# Nanobody mutations at the interface with a tetratricopeptide repeat protein

The target was a tetratricopeptide repeat protein from Spiribacter sp. SP10B.

Target sequence: MLVITALASGCSTVSLQPPAAGYEKLEKADKAFRDGEWDTANELYGAVAEAQPRLISPHLRLGIIDYRQGRPKGAAGHFEAVLQRNPDHVVATYNLAVTHLQRARTLLDRHEQLAPVSASRPALVDVRKALERLKGEKQTPETR

Starting nanobody, numbered sequentially: EVQLVESGGGLVQAGGSLRLSCVASGIIISNLLLAWYRQPPGNERDWVATIDAEGTEYADSVKGRFTVSRDNAKNTLYLQMNSLEPEDTATYYCWDDNNMIWGQGTLVTVSS

Co-folded model of the target and the binder:
Amino acid sequence: MLVITALASGCSTVSLQPPAAGYEKLEKADKAFRDGEWDTANELYGAVAEAQPRLISPHLRLGIIDYRQGRPKGAAGHFEAVLQRNPDHVVATYNLAVTHLQRARTLLDRHEQLAPVSASRPALVDVRKALERLKGEKQTPETR
Amino acid sequence: EVQLVESGGGLVQAGGSLRLSCVASGIIISNLLLAWYRQPPGNERDWVATIDAEGTEYADSVKGRFTVSRDNAKNTLYLQMNSLEPEDTATYYCWDDNNMIWGQGTLVTVSS
């Protein structure tokens, strides 16, 4: 009798990384981030996140890196991954909100270009003014 | 503010035992992923052990000799180190993965 589970065993052979692989790279990734070596930190934290999905810090750091490099969709995905594990995470909640507000600002700027009469409505003017003030706010990497 | 303070390091003869403590303040550690790392003199910081809500994991070099545990009532992480070897000589650090915070470290010296 042919068992369908044989197909699963043949197709899902992603090897389980040794626990040490992710944890050893985490310290090196943290050092690269603290030293401002963004490409190195991005590579190392990616490997850490893949090897040890239980760790929260890779997603916090990758989210910050993606945001800095103009990849807000990727940044949001990482901060959401943190909130999946810890829904009350203060830094991730703030960084996700800032990421979404930046995307909203970009879209409202585009809407103004496409429909300037519609964009002149008082509520949208007020929202764009508020978002412009927020643009000056920095995302603060958590260093505590 | 969140702080991690290690203690319990010192000088011990090979074959001996020590228990390290990492006292946390400013957070409740009961569900957090916490880890011990060590930095031998002149070398990089290496992973030792991890504990979270799901269980514990150990580096191969310490498995069977070291035990990580936590006491939620005291908000403290422990590392019980048995059968110590001179190669275990290092400054030991605790790590809070949720807040990305290192402790200041405690020195362990194992003499032959």
């Amino acid at each position: 009798m042919l068992v369908i589970t044989a197909l699963a065993s043949g197709c899902s052979t992603v090897s389980l990384q040794p626990p040490a692989a992710g944890y050893e790279k985490l310290e090196k990734a943290d050092k690269a981030f603290r030293d401002g070596e963004w490409d190195t930190a991005n590579e190392l934290y990616g490997a850490v996140a893949e090897a040890q999905p239980r760790l929260i810090s890779p997603h916090l750091r990758l989210g910050i890196i993606d945001y800095r490099q103009g990849r807000p969709k990727g940044a949001a995905g990482h901060f959401e991954a943190v909130l999946q594990r810890n829904p009350d995470h203060v830094v991730a909640t703030y960084n996700l909100a800032v990421t979404h507000l930046q995307r909203a600002r970009t879209l409202l700027d585009r809407h103004e270009q496409l429909a300037p009469v519609s964009a002149s409505r008082p509520a949208l003017v007020d929202v764009r003014k508020a978002l412009e003030r927020l643009k000056g706010e920095k995302q603060t990497p958590e260093t505590r | 503010e969140v702080q991690l303070v290690e203690s319990g390091g010192g000088l011990v003869q090979a074959g001996g035992s020590l228990r390290l403590s990492c006292v946390a303040s400013g957070i409740i550690i009961s569900n957090l992923l916490l880890a011990w790392y060590r930095q031998p003199p002149g070398n990089e910081r290496d992973w030792v052990a991890t504990i979270d809500a799901e269980g514990t994991e150990y580096a191969d070099s310490v498995k069977g000799r070291f035990t990580v545990s936590r006491d939620n009532a005291k908000n403290t992480l422990y590392l019980q180190m048995n059968s110590l070897e001179p190669e275990d000589t290092a400054t030991y650090y605790c790590w809070d993965d949720n807040n990305m915070i290192w402790g200041q470290g405690t020195l362990v010296t194992v003499s032959s």

All structures here were computed, and each mutation's effect was inferred from the predicted interface rather than measured.

## The CDRs and the target's Arg54 and Asn86

With p.Asn98Met in place, predicted binding was far weaker than for the starting design, which remained the template (the best design so far). In CDR3, Asn98 had hydrogen-bonded to the target's Asn86 and, through its backbone, to His89. The methionine candidate could not be placed reliably, perhaps because a thioether is a poor substitute for a hydrogen-bonding amide.

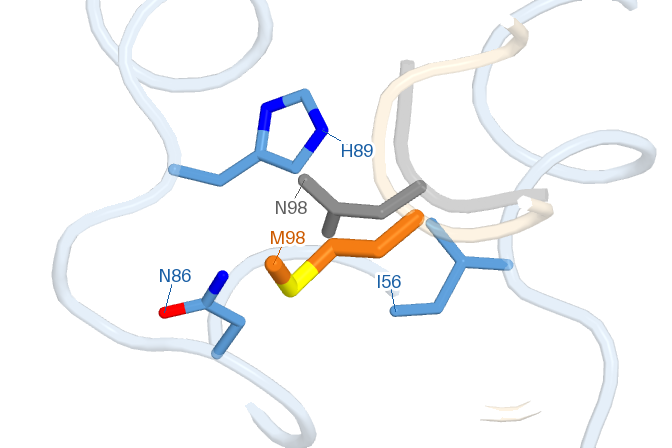
Close-up of p.Asn98Met by the target's Ile56, Asn86 and His89, with the old side chain gray, the new one orange and target residues blue. These views use one predicted model apiece and draw its polar contacts as dashes; the text follows the consensus of the predictions, so the two can differ.

The p.Ile28Thr variant was predicted to engage the target more strongly, and it became the template. Neither side chain at this CDR1 position touched the target consistently, so the contacts did not explain the gain.

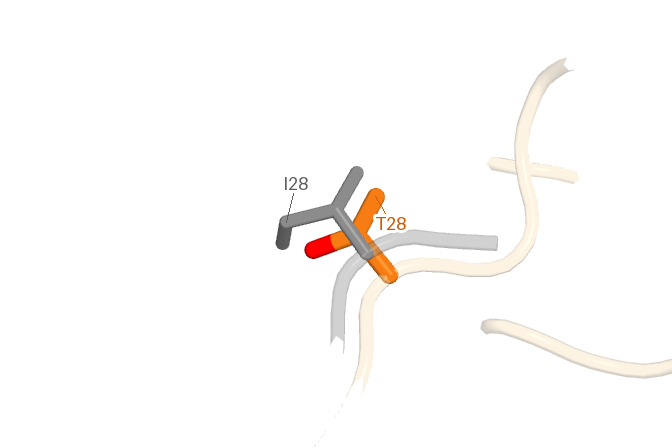
Close-up of p.Ile28Thr, with no target residue near enough to draw.

For p.Asp52Lys, the computed consequence was greatly weakened binding. Asp52 in CDR2 had formed a salt bridge with the target's Arg54. Lysine probably turned that attraction into repulsion, and no dependable binding mode emerged.

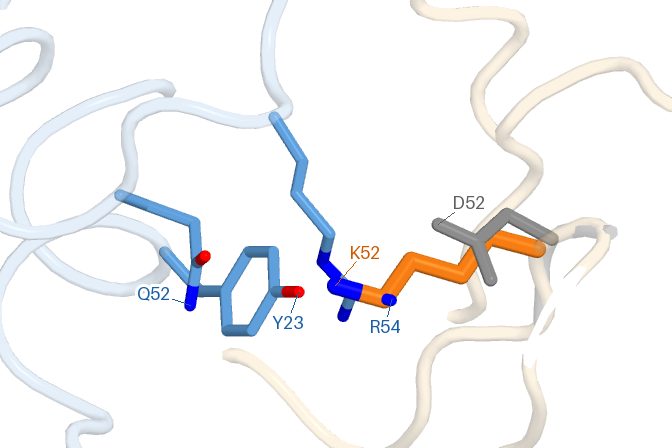
The p.Asp52Lys variant laid onto the earlier pose, near the target's Tyr23, Gln52 and Arg54.

With p.Leu33Tyr + p.Met100Gln, modelled binding fell far below the template's. Leu33 in CDR1 had rested against the target's Arg54 and Leu55, and Met100 in CDR3 against Ser57, Leu60 and Arg61. The pose became uncertain, and either the bulky ring or the polar amide could have been responsible.

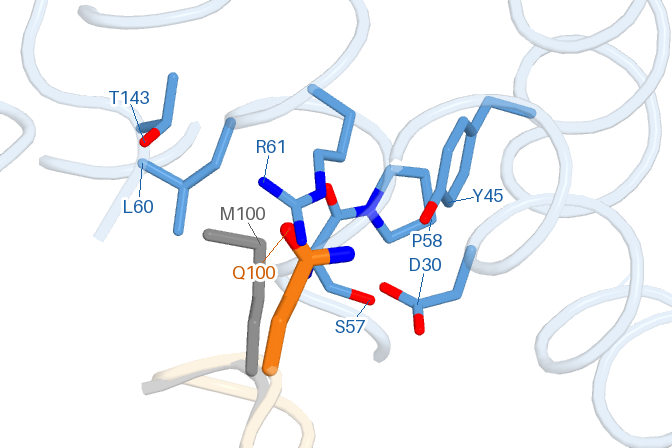
The p.Met100Gln mutation laid onto the earlier pose, near the target's Ser57, Leu60 and Arg61.

The p.Leu33Trp + p.Asn98Ser candidate was expected to bind much less strongly, and it had no trustworthy pose. Tryptophan may have crowded the target's Arg54 and Leu55, while serine may have been too short to reach its Asn86.

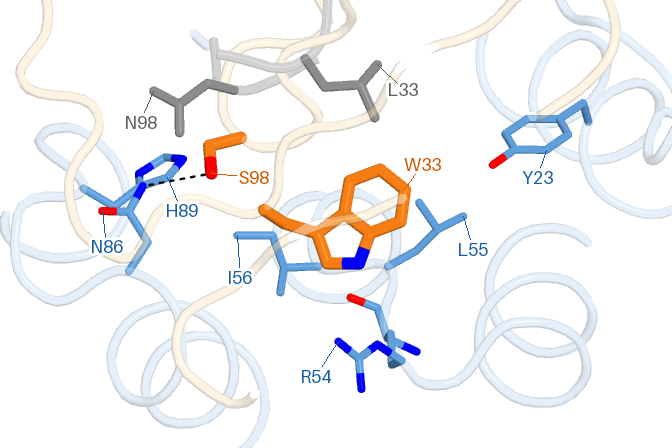
Close-up of p.Leu33Trp + p.Asn98Ser with the target's Arg54, Leu55, Asn86 and His89.

## CDR3 and CDR2 at the target's Ser57 and Tyr23

The predicted result of p.Asp97Gln + p.Asn98Leu was a large loss of binding, with no settled placement. Asp97 in CDR3 had lain against the target's Leu55 and Ser57, hydrogen-bonding to Ser57 and to the backbone of Ile56 and Ser57. A helix begins there, and a short carboxylate suits the exposed NH groups of a first turn. This pair removed both that carboxylate and the Asn98 amide, so their effects could not be separated.

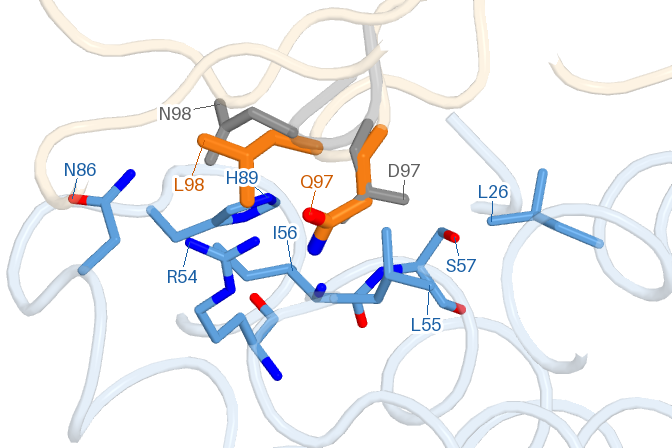
The p.Asp97Gln + p.Asn98Leu variant laid onto the earlier pose, near the target's Ile56, Ser57, Asn86 and His89.

With p.Thr50Ala + p.Met100Ala, predicted binding was stronger, and both mutations entered the template. Ala50 in CDR2 kept threonine's contact with the target's Tyr23. Ala100 gave up methionine's packing but made a backbone hydrogen bond to the target's Arg61. Smaller side chains may have let the surfaces fit better, though neither mutation was tested alone.

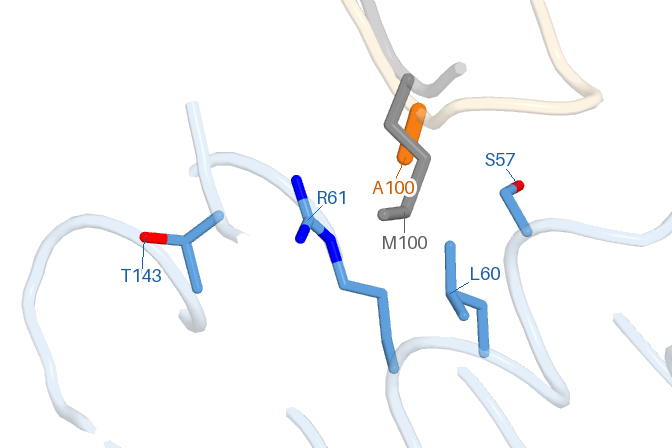
Close-up of p.Met100Ala with the target's Ser57, Leu60 and Arg61.

The p.Ala100Glu + p.Ile101Tyr variant engaged the target far less strongly in the prediction, and its position was unresolved. Ala100 had bonded to the target's Arg61, and Ile101 had touched its Arg144 in the starting design. Glutamate and tyrosine can both pair well with arginine, but the added bulk may not have fitted.

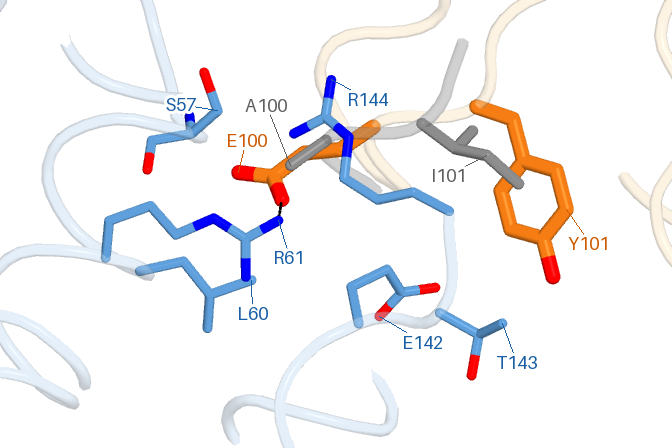
Close-up of p.Ala100Glu + p.Ile101Tyr with the target's Leu60, Arg61 and Arg144.

For p.Asp97Leu, the computed outcome was sharply weakened binding and no credible pose. Leucine resembles aspartate in shape but cannot accept side-chain hydrogen bonds. This suggested that the polar bonds to the target's Ile56 and Ser57 mattered more than filling the space.

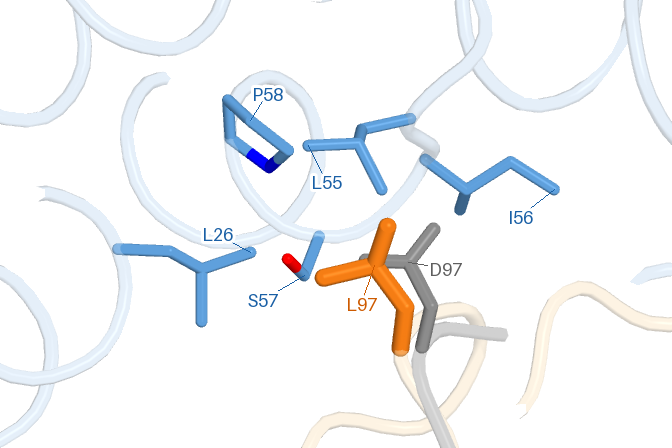
The p.Asp97Leu variant laid onto the earlier pose, near the target's Leu55, Ile56 and Ser57.

## CDR1 and CDR2 around the target's Arg54

With p.Ala53Asp, predicted binding was about the same, and the template kept alanine. This CDR2 position made no lasting contact in either form, so the new charge apparently had no partner.

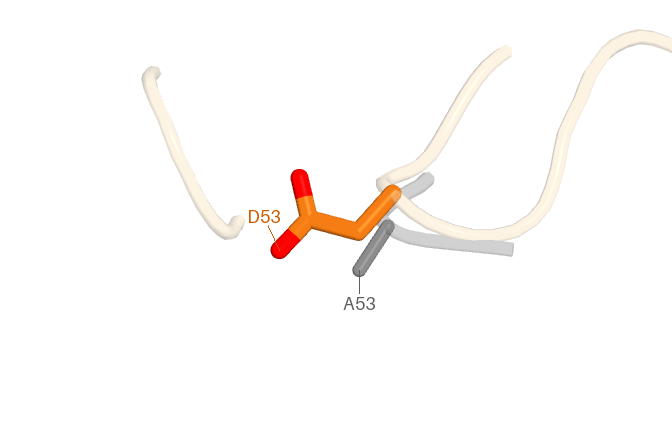
Close-up of p.Ala53Asp, with no target residue within drawing range.

The p.Leu33Ala + p.Asp52Asn candidate was predicted to bind more strongly and became the template. Ala33 only grazed the target's Tyr23 and Leu55, while Asn52 brushed Tyr23 and lacked aspartate's salt bridge to Arg54.

The binder's Glu54 now lay against the target's Arg54 and formed a salt bridge with it. The binder's Glu57 left Tyr23 and Arg54 to hydrogen-bond with Gln52, and its Asp46 no longer sat near the like-charged target Glu24. The gain may have come from this rearrangement, which could not be assigned to either mutation alone.

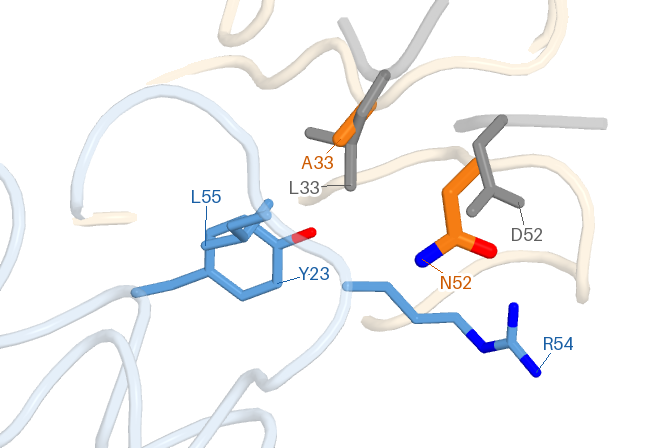
Close-up of p.Leu33Ala + p.Asp52Asn with the target's Tyr23, Arg54 and Leu55.

## Contacts from the target's Pro19 to His89

The modelled effect of p.Ala35Trp + p.Asp97Glu was much weaker binding, without a reliable complex. Ala35 in CDR1 had just reached the target's Tyr23, where an indole may have lacked room. Glutamate kept the charge at position 97, but its extra methylene could have misplaced the carboxylate at the target's Ile56 and Ser57.

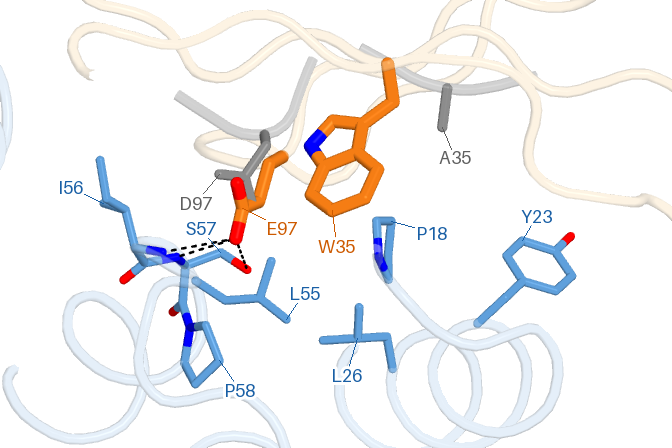
Close-up of p.Ala35Trp + p.Asp97Glu with the target's Tyr23, Ile56 and Ser57.

With p.Asp97Ser alone, expected binding was far weaker and the pose doubtful. A short, neutral hydroxyl apparently could not reproduce aspartate's bonds to the target's Ile56 and Ser57, so polarity by itself seemed insufficient.

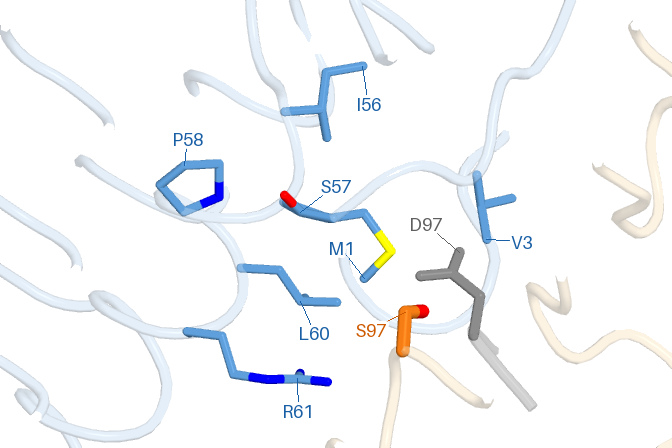
Close-up of p.Asp97Ser with the target's Ile56, Ser57 and Pro58.

The p.Glu54Gln + p.Glu57Trp variant was predicted to engage the target less strongly than the template did. In CDR2, Gln54 still touched the target's Arg54 but lost the salt bridge. Trp57 kept the contact with the target's Pro19 but lost the hydrogen bond to Gln52. Packing evidently did not make up for the missing polar interactions, although their separate contributions were unknown.

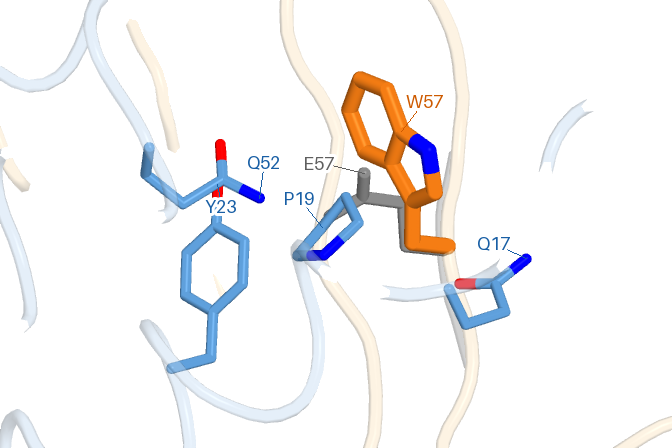
Close-up of p.Glu57Trp with the target's Pro19, Tyr23 and Gln52.

For p.Asn98Gln, the computed consequence was a steep drop in binding and no well-defined pose. Glutamine carries the same amide one carbon farther out. The asparagine's bonds to the target's Asn86 and His89 therefore seemed to depend on geometry as well as chemistry.

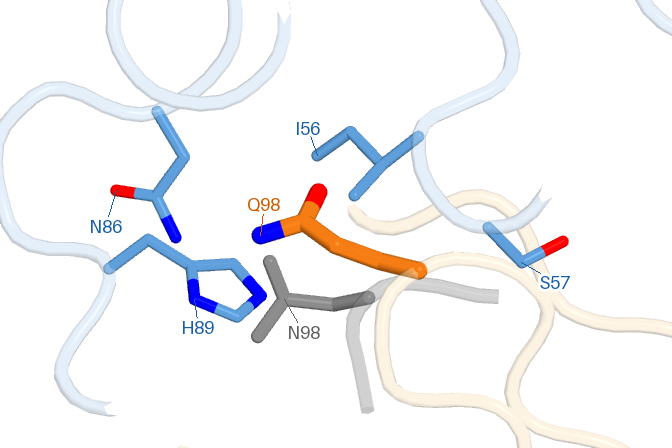
The p.Asn98Gln variant laid onto the earlier pose, near the target's Asn86 and His89.

With p.Trp95Arg + p.Asn98Pro, predicted binding was far weaker, and the nanobody found no convincing position. Trp95 in CDR3 had nestled against the target's Leu26 and Ser57. Arginine put a charge at that partly hydrophobic contact, while proline removed the Asn98 amide and constrained the backbone. Either could have disrupted the loop's fit.

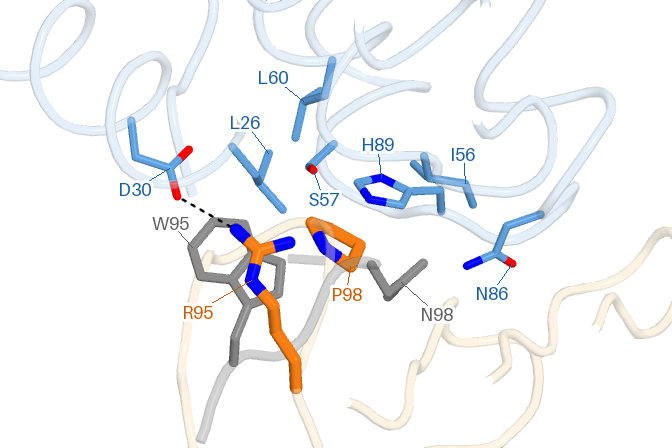
Close-up of p.Trp95Arg + p.Asn98Pro with the target's Leu26, Ser57, Asn86 and His89.

The p.Ala50Thr + p.Ala100Met candidate, which restored two starting residues, was predicted to bind much less strongly and adopted a different pose. Thr50 met the target's Arg54 instead of Tyr23, and Met100 touched Ser57 without the backbone bond to Arg61. Both residues had fitted the original pose, so their effect probably depended on the surrounding mutations.

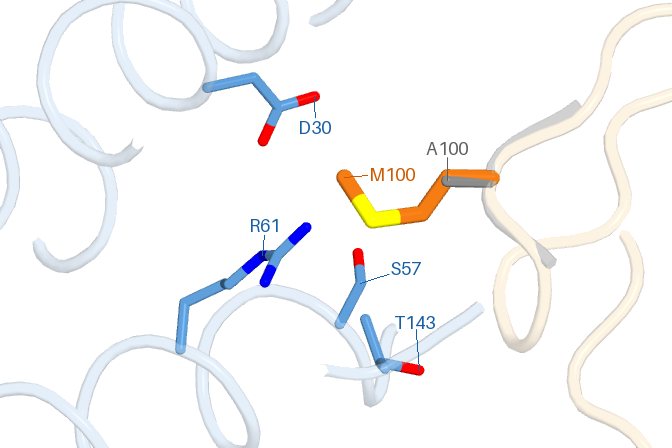
Close-up of p.Ala100Met with the old binder laid onto the new pose, near the target's Asp30, Ser57 and Arg61.

## The whole interface

The best design carried p.Ile28Thr + p.Leu33Ala + p.Thr50Ala + p.Asp52Asn + p.Met100Ala. Its predicted binding was far stronger than the starting design's, although the modelled interface was only moderately confident.

Final sequence: EVQLVESGGGLVQAGGSLRLSCVASGITISNLALAWYRQPPGNERDWVAAINAEGTEYADSVKGRFTVSRDNAKNTLYLQMNSLEPEDTATYYCWDDNNAIWGQGTLVTVSS

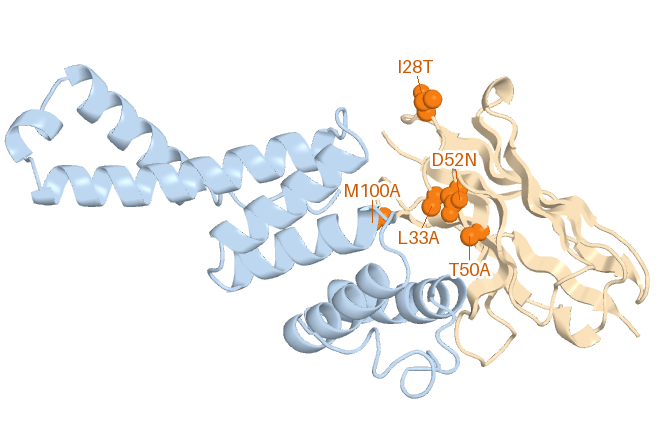
The final complex, with the target pale blue, the binder pale orange and the side chains that differ from the start as orange spheres.

The predictions favored a precise polar anchor in CDR3: Asp97 against the target's Ile56 and Ser57, and Asn98 against its Asn86 and His89. Every candidate that replaced either residue lost a reliable pose, even with a single mutation as mild as asparagine to glutamine.

Aromatic side chains supplied much of the packing. The binder's Trp95 met the target's Leu26 and Ser57, while the framework's Tyr37, Trp47 and Trp102, along with Arg45, covered the target helix from Ala20 to Asp30. Those framework residues were never varied.

Around this core, the predictions favored alanine at binder positions 33, 50 and 100, neutral Asn52, and glutamates at 54 and 57 facing the target's Arg54 and Gln52. These preferences all came from paired mutations, whereas Thr28 helped alone without a direct contact. The predictions argued against lysine at 52 near the target's Arg54 and, less conclusively, against bulky side chains at 33, 35 and 100.